# Fitting a minibinder to a LexA-type protein from Massilia

How can a small helical protein cover a surface where oily side chains lie beside polar and charged ones? Burying nonpolar groups is generally rewarding, but any polar group that loses its water needs a new partner. That is the problem posed by this site on a LexA repressor DNA-binding domain-containing protein from Massilia, whose sequence here may be a single domain.

Target sequence: MNAFQHFAAQHAALHARHVLDEPARRAGRRPPSDIERKTFEHVRAHGGRTVAEIANALGVKSPELYAPLQRLKTLGHIKPNGTSGAITWRAA

Starting minibinder, 79 residues: MIFPRMRRYIRRARREGRISRRTARQFRRIVRRVERRARRAGLTDEQAAEQSMDLFLAVSTDVDESTFRTFAEIVREAA

Folding the sequences together gives this model.
């Protein structure tokens, strides 16, 4: 990973901390898991991907993402596409 | 084709005691919503089978993690 990619990854992580970690802490909810955080960072950076594409990019199997994606959706951080075709995910 | 199989596998899971009557009712509601979304999206039966869990994620609300995993197991068995 070159210096520019490292900087971009740090920016994504700081944003996820502000959007996920801090609000959960203030509300007394459980903190986001590592996989929930990485999933949010990925969907924010690469909108329009299916669960299989996200899983492949994160090096996990699709079933590992079902609960994380549902929680992120319920909290209003991601949403599925509203049109026909394959279901893809984007930041809300 | 996939949705009748899902309903059959849900009934089997309830009969075998893997899920409660309440959970089976919840899963049947989810299958109806998944089927409706697939039809509105114009998906073929093959596309709907391939995307069943994606459709579930798109239509479900307030389903706890263990319930979600159990549904995923049943869908996989039905596929």
């Amino acid at each position: 990973m070159n210096a520019f990619q490292h900087f971009a990854a740090q920016h994504a992580a700081l944003h996820a901390r502000h959007v996920l970690d801090e609000p959960a802490r203030r509300a007394g909810r459980r903190p986001p898991s590592d996989i929930e955080r990485k999933t949010f960072e990925h969907v924010r950076a690469h909108g329009g991907r299916t669960v299989a594409e996200i899983a492949n990019a994160l090096g996990v199997k699709s079933p590992e993402l079902y609960a994380p994606l549902q929680r992120l959706k319920t909290l209003g951080h991601i949403k599925p596409n509203g049109t026909s075709g394959a279901i893809t995910w984007r930041a809300a | 084709m996939i949705f009748p199989r899902m309903r059959r596998y849900i009934r089997r899971a309830r009969r075998e005691g893997r899920i409660s009557r309440r959970t089976a009712r919840q899963f049947r509601r989810i299958v109806r919503r998944v089927e409706r979304r697939a039809r509105r999206a114009g998906l073929t039966d093959e596309q709907a089978a391939e995307q069943s869990m994606d459709l579930f994620l798109a239509v479900s609300t307030d389903v706890d993690e263990s319930t979600f995993r159990t549904f995923a197991e049943i869908v996989r068995e039905a596929a």

Every structure and binding outcome here is a computational prediction, with nothing measured. Mutations are always in the binder, and each mutant is compared with the baseline, the best design so far.

## Ser60→Asp/Val63→Trp

Problem: What happens to predicted affinity when Ser60→Asp/Val63→Trp is introduced?

Solution: It falls sharply. In the baseline, these loop residues hydrogen-bond through their backbones to the target's Lys73 and Gln70, respectively. The mutant has no reliable pose. Since backbone bonds depend on loop shape, the added charge or bulk may disturb their geometry.

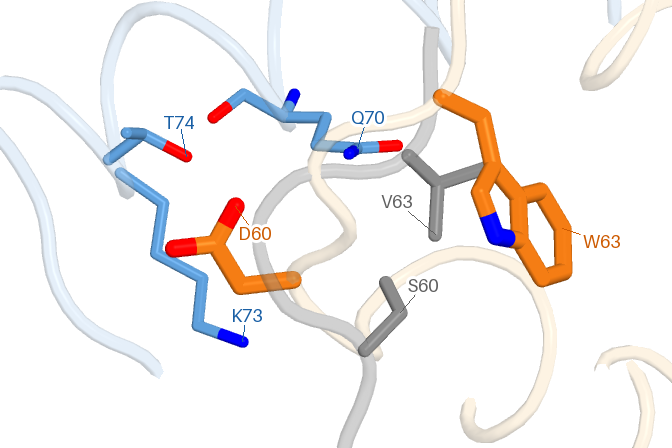
Ser60→Asp/Val63→Trp overlaid on the baseline pose near target Gln70, Lys73 and Thr74, with old side chains gray, new ones orange and target residues blue. Only one of the repeated predictions is pictured each time, with dashes for its possible hydrogen bonds; the description keeps to bonds found in a majority of the models.

## Met53→Leu/Leu57→Trp

Problem: Up, down or flat: how does Met53→Leu/Leu57→Trp affect predicted binding?

Solution: Down, a long way. Both positions lie in helix 3. Met53 rests on the target's Tyr66, while Leu57 nestles among target Tyr66, Leu69, Gln70 and Trp89, its backbone bonding to Lys73. No trustworthy complex emerges, perhaps because tryptophan is too large for that space.

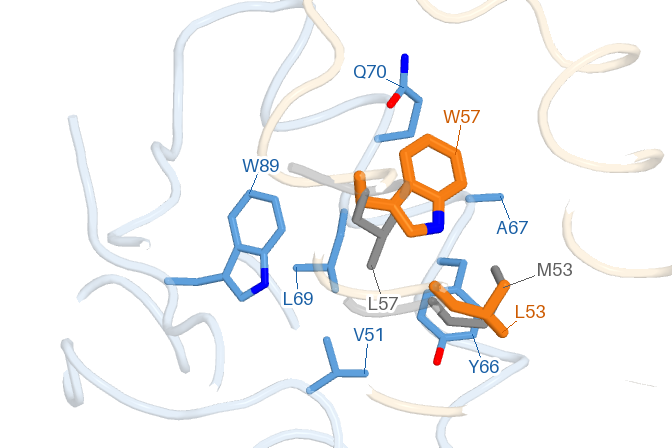
Met53→Leu/Leu57→Trp beside target Tyr66, Leu69, Gln70 and Trp89.

## Leu43→Ile/Leu57→Phe

Problem: State whether Leu43→Ile/Leu57→Phe is predicted to be favourable or unfavourable for binding.

Solution: Strongly unfavourable. The mutant cannot be placed with confidence. Loop residue Leu43 only grazes the target's Gly85, so suspicion falls on position 57, where a flat, rigid ring may fit poorly even though it is hydrophobic.

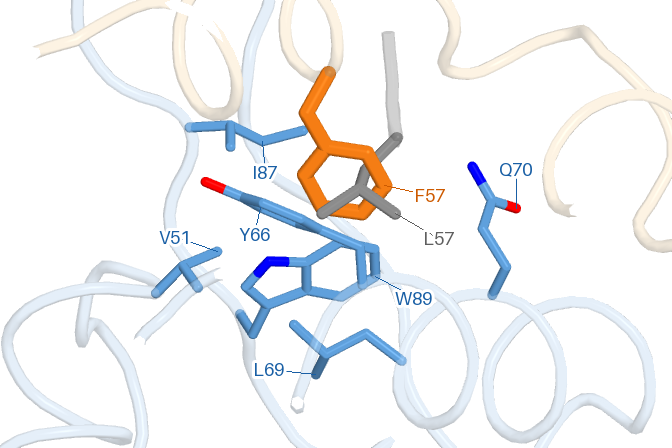
Leu57→Phe among target Tyr66, Leu69, Gln70 and Trp89.

## Leu57→Glu/Phe68→Ile

Problem: Would Leu57→Glu/Phe68→Ile tighten or loosen the modelled grip on the target?

Solution: Loosen it greatly. Phe68, in helix 4, lies against target Tyr66, Ala67 and Gln70 in the baseline. The mutant shrinks that side chain and puts a charge in Leu57's largely nonpolar surroundings. Either could explain why no dependable pose remains.

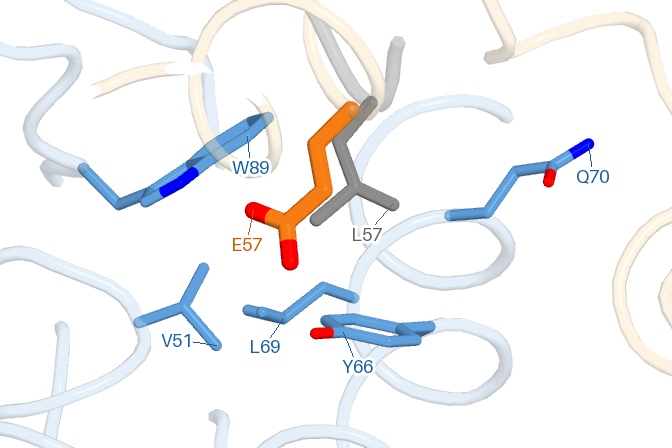
Leu57→Glu overlaid on the baseline pose near target Tyr66, Leu69 and Trp89.

## Asp54→Ile/Leu57→Lys

Problem: How does predicted affinity respond to Asp54→Ile/Leu57→Lys?

Solution: It drops steeply, and the pose becomes uncertain. Asp54, in helix 3, contacts the target's Val51 and Ile87, plausible neighbours for isoleucine. The likelier difficulty is Lys57, which brings a positive charge into a nonpolar space close to the target's own Lys73.

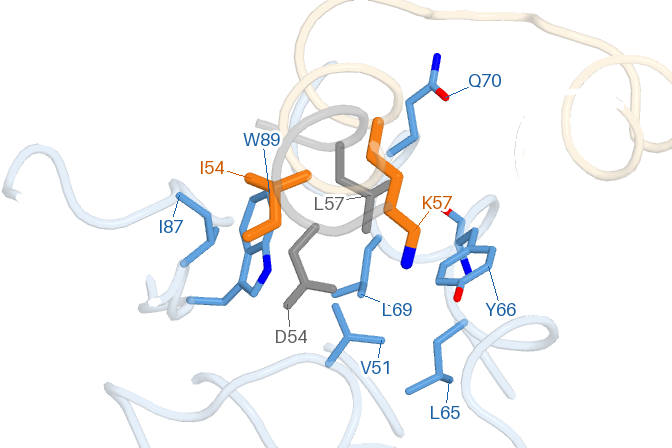
Asp54→Ile/Leu57→Lys overlaid on the baseline pose near target Val51, Tyr66, Ile87 and Trp89.

## Arg37→Asn/Ala58→Glu

Problem: Does Arg37→Asn/Ala58→Glu send predicted binding up, down or nowhere?

Solution: Far down. In the baseline, Arg37 reaches from helix 2 to hydrogen-bond with the backbone of target Asn81. Ala58, in helix 3, fits against target Pro80 and Ile87 and bonds through its backbone to Lys73. The mutant finds no convincing pose, possibly because glutamate is too long and polar for a spot that holds a methyl group.

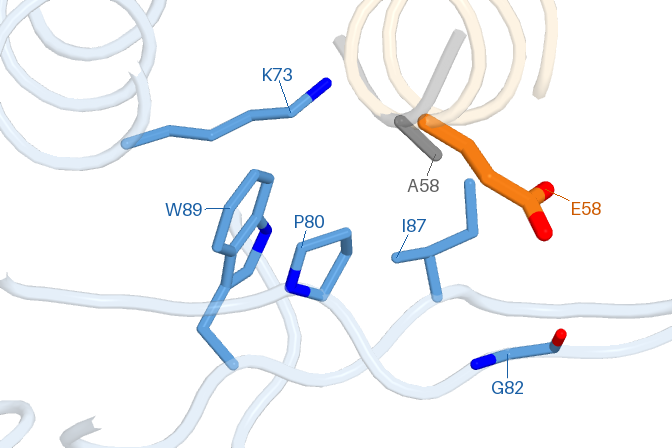
Ala58→Glu beside target Lys73, Pro80 and Ile87.

## Leu57→Glu/Val63→Ile

Problem: Is Leu57→Glu/Val63→Ile expected to be favourable or unfavourable for binding?

Solution: Highly unfavourable, with no reliable pose. Glu57 now accompanies a conservative change at position 63, whose bond to target Gln70 comes from the backbone. Seeing the same result with Phe68 intact strengthens the inference that the space beside target Leu69 and Trp89 rejects a charge.

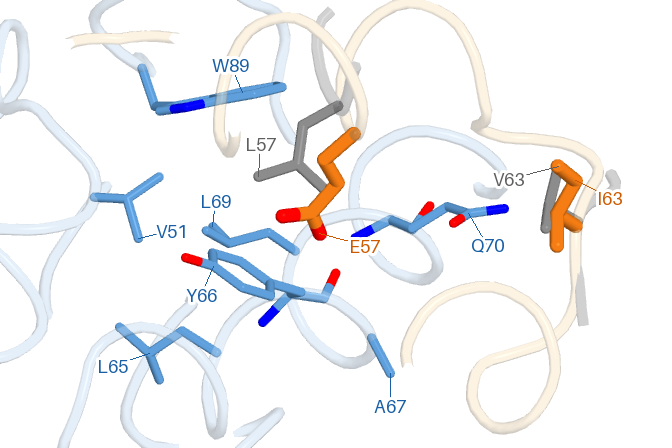
Leu57→Glu/Val63→Ile overlaid on the baseline pose near target Tyr66, Leu69, Gln70 and Trp89.

## Gln51→Met/Val59→Asp

Problem: Would Gln51→Met/Val59→Asp tighten or loosen the predicted hold?

Solution: Loosen it. In the baseline's helix 3, Gln51 leans on target Ala86 and Val59 just brushes target Lys73. The mutant's placement is uncertain, and these modest contacts do not explain why.

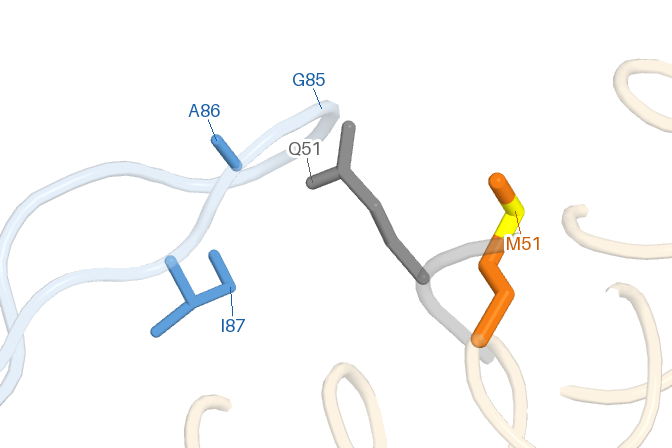
Gln51→Met beside target Gly85, Ala86 and Ile87.

## Ser60→Glu/Asp62→Leu

Problem: What happens to computed affinity with Ser60→Glu/Asp62→Leu?

Solution: It falls, and no pose stands out. Ser60's backbone bonds to the target's Lys73, while Asp62 skims target Gln70 and Thr74. Neither mutant with an acid at position 60 has helped, despite the nearby lysine. Loop shape may matter more there than charge, although both carry a second mutation.

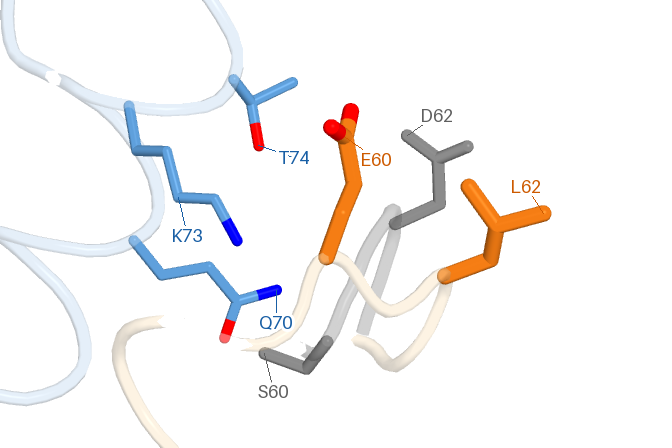
Ser60→Glu/Asp62→Leu overlaid on the baseline pose near target Gln70, Lys73 and Thr74.

## Asp54→Glu/Leu55→Gly

Problem: Up, down or flat: what does Asp54→Glu/Leu55→Gly do to modelled binding?

Solution: Down. Both original residues touch the target's Ile87, and Asp54 also meets Val51. Glutamate lengthens one side chain, while glycine removes the other and tends to destabilise helices. Either might account for the lack of a well-defined complex.

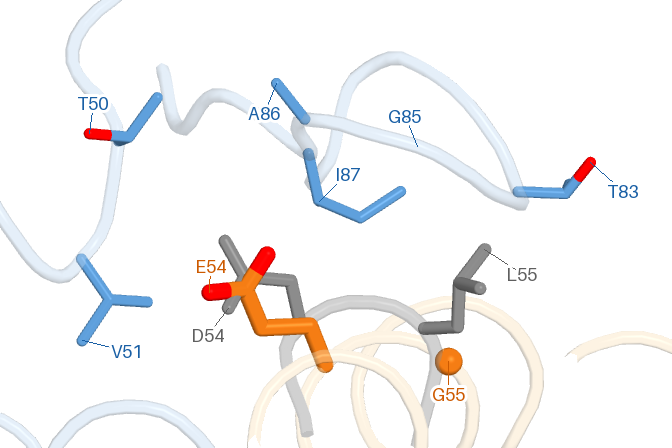
Asp54→Glu/Leu55→Gly near target Val51, Thr83 and Ile87.

## Gln51→Glu/Leu55→Tyr/Ala72→Met

Problem: State whether Gln51→Glu/Leu55→Tyr/Ala72→Met is favourable or unfavourable for predicted binding.

Solution: Favourable, and all three mutations enter the baseline. The pose shifts. Tyr55 lies on target Thr83, whereas leucine lay on Ile87, and Met72 reaches from helix 4 to target Tyr66, where alanine made no lasting contact. These larger side chains plausibly cover more surface, though their contributions cannot be separated.

Glu51 keeps only a faint contact with target Ala86. The binder's Arg37 trades its bond to target Asn81 for packing on Gly85, and its Glu65 leaves target Ala67, so neither old contact appears essential.

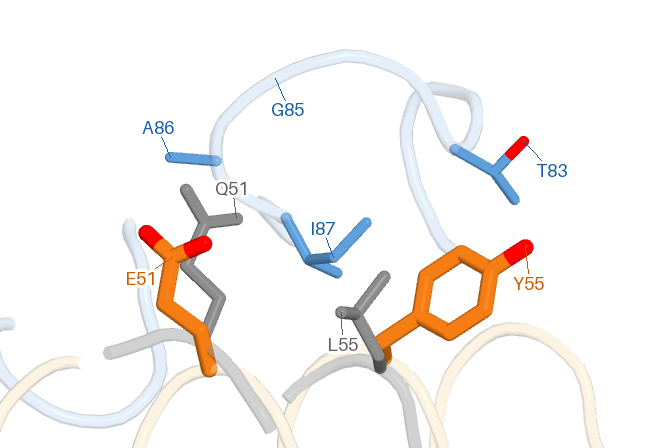
Gln51→Glu/Leu55→Tyr near target Thr83, Ala86 and Ile87.

## Asp54→Val/Thr61→Asp

Problem: Would Asp54→Val/Thr61→Asp tighten or loosen the computed grip?

Solution: Tighten it, making this the new baseline. Val54 meets the same target residues as aspartate, Val51 and Ile87, with a nonpolar side chain. In the loop, Asp61 forms a salt bridge with target Lys73, which threonine scarcely reached. The charge pair is an appealing explanation, but it is not tested alone. The binder's Arg37 no longer packs against target Gly85.

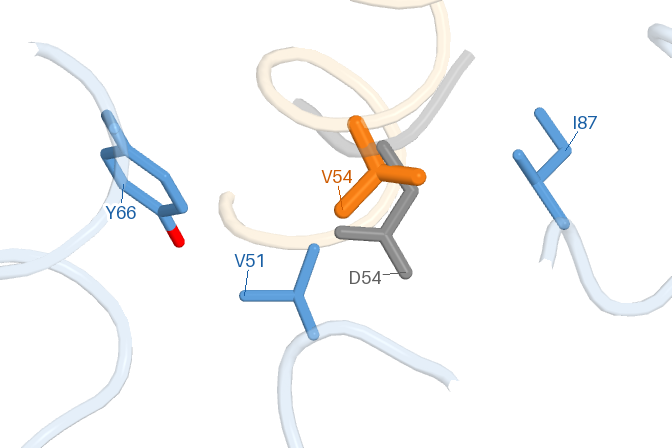
Asp54→Val beside target Val51, Tyr66 and Ile87.

## Arg33→Glu/Arg37→Glu/Tyr55→Gly

Problem: What happens to predicted affinity on introducing Arg33→Glu/Arg37→Glu/Tyr55→Gly?

Solution: It falls sharply. Both helix 2 arginines are marginal contacts. Glu33 still grazes target Ser84, while Glu37 loses touch. Gly55 gives up tyrosine's packing on target Thr83 and only brushes Ile87.

Elsewhere, binder Leu57 loses target Tyr66, Ala58 loses its bond to Lys73, and Phe68 loses Ala67. Glycine may unsettle helix 3, consistent with the earlier Gly55 mutant, although the two charge reversals could also contribute.

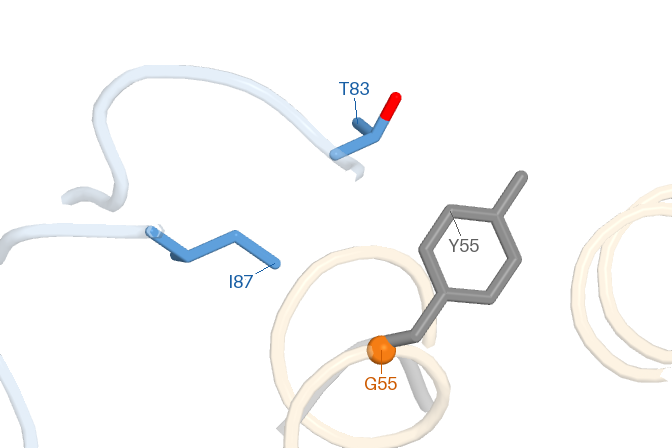
Tyr55→Gly beside target Thr83 and Ile87.

## Glu50→Tyr/Val59→Gln/Met72→Ile

Problem: Answer with up, down or flat: how does Glu50→Tyr/Val59→Gln/Met72→Ile affect predicted binding?

Solution: Steeply down. In helix 3, Glu50 hardly touches the target, whereas Tyr50 packs against its Val51, Ala52 and Ser62 and hydrogen-bonds to the Ala52 backbone. However, Gln59 loses the contact with target Thr83 that valine makes in this baseline. Ile72 barely reaches target Tyr66, and binder Phe68 slips off target Ala67. The losses may outweigh the gains, so new contacts alone do not guarantee a better design.

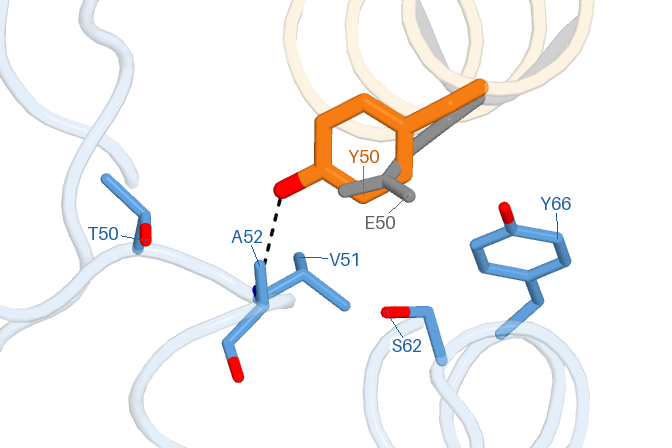
Glu50→Tyr near target Val51, Ala52 and Ser62.

## Arg37→Trp/Leu57→Arg/Glu65→Arg

Problem: Is Arg37→Trp/Leu57→Arg/Glu65→Arg favourable or unfavourable for modelled binding?

Solution: Very unfavourable, leaving no credible pose. Arg37 and helix 4's Glu65 only skirt target Gly85 and Arg30, respectively. Arg65 could repel that target arginine, but the simpler inference concerns Leu57, whose snug, mostly nonpolar space receives a long, charged side chain.

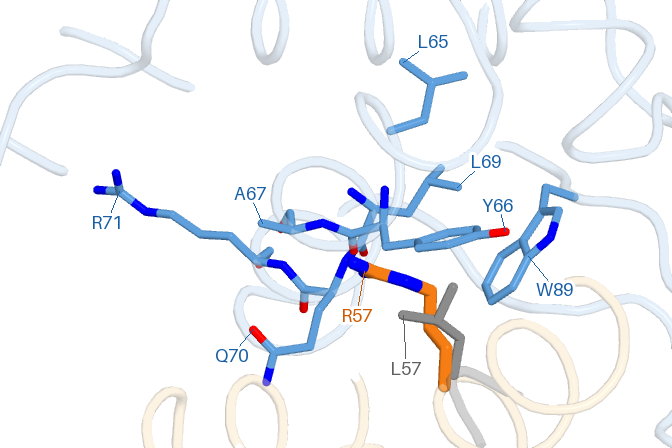
Leu57→Arg overlaid on the baseline pose near target Tyr66, Leu69, Gln70 and Trp89.

## Glu50→Met/Val54→Asp

Problem: Would Glu50→Met/Val54→Asp tighten or loosen the predicted grip?

Solution: Tighten it, and both mutations are kept. Met50 brushes target Ala52, Ser62 and Tyr66 as glutamate did, but without a charge. The restored Asp54 exchanges valine's packing on target Val51 and Ile87 for a hydrogen bond to Tyr66. Binder Tyr55 gains contact with target Ile87, while Phe68 loses Ala67.

Position 54 has now changed in both directions within improved mutants, so neither valine nor aspartate can be called superior by itself.

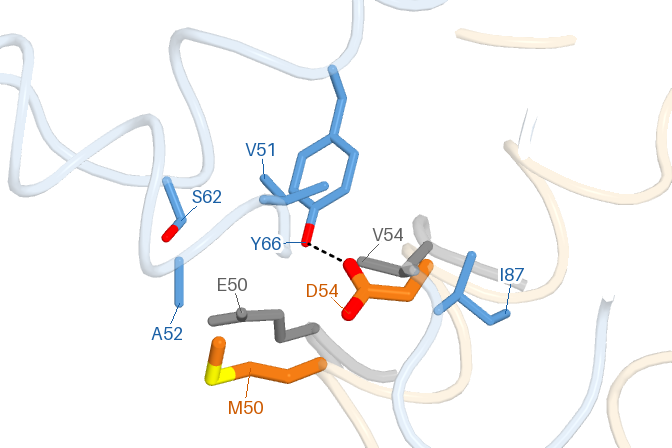
Glu50→Met/Val54→Asp near target Val51, Ala52, Ser62, Tyr66 and Ile87.

## What this target wants

The Glu50→Met/Val54→Asp mutant is the best design overall, with a confidently modelled interface and far better predicted binding than the start. Its net changes are Glu50→Met/Gln51→Glu/Leu55→Tyr/Thr61→Asp/Ala72→Met.

Final sequence: MIFPRMRRYIRRARREGRISRRTARQFRRIVRRVERRARRAGLTDEQAAMESMDYFLAVSDDVDESTFRTFMEIVREAA

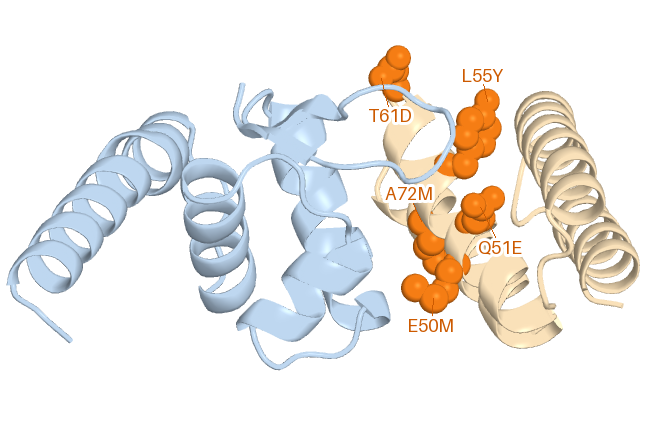
The final complex, with the target pale blue, the binder pale orange and side chains that differ from the start as orange spheres.

The predictions favour a helix 3 centred on Leu57, seated among the target's Tyr66, Leu69, Gln70 and Trp89. Every mutant with an aromatic or charged replacement fares far worse, though each carries other changes. Beside it, a small Ala58 appears to suit target Pro80 and Ile87, while Tyr55 and Val59 cover target Thr83. The binder's Met53, Phe68 and Met72 surround target Tyr66 with nonpolar side chains. Position 54 accepts either valine for packing or aspartate for a hydrogen bond.

For the polar part of the site, the models favour backbone bonds from binder residues 57, 58 and 60 to target Lys73, and from residue 63 to target Gln70, joined by a salt bridge from binder Asp61 to Lys73.

The same predictions argue against rings or charges at binder position 57, glycine at 55, glutamate at 58, acids at 60 and polar replacements for Val59. Because the mutations always come in groups, these preferences remain inferences, with the case for Leu57 the strongest.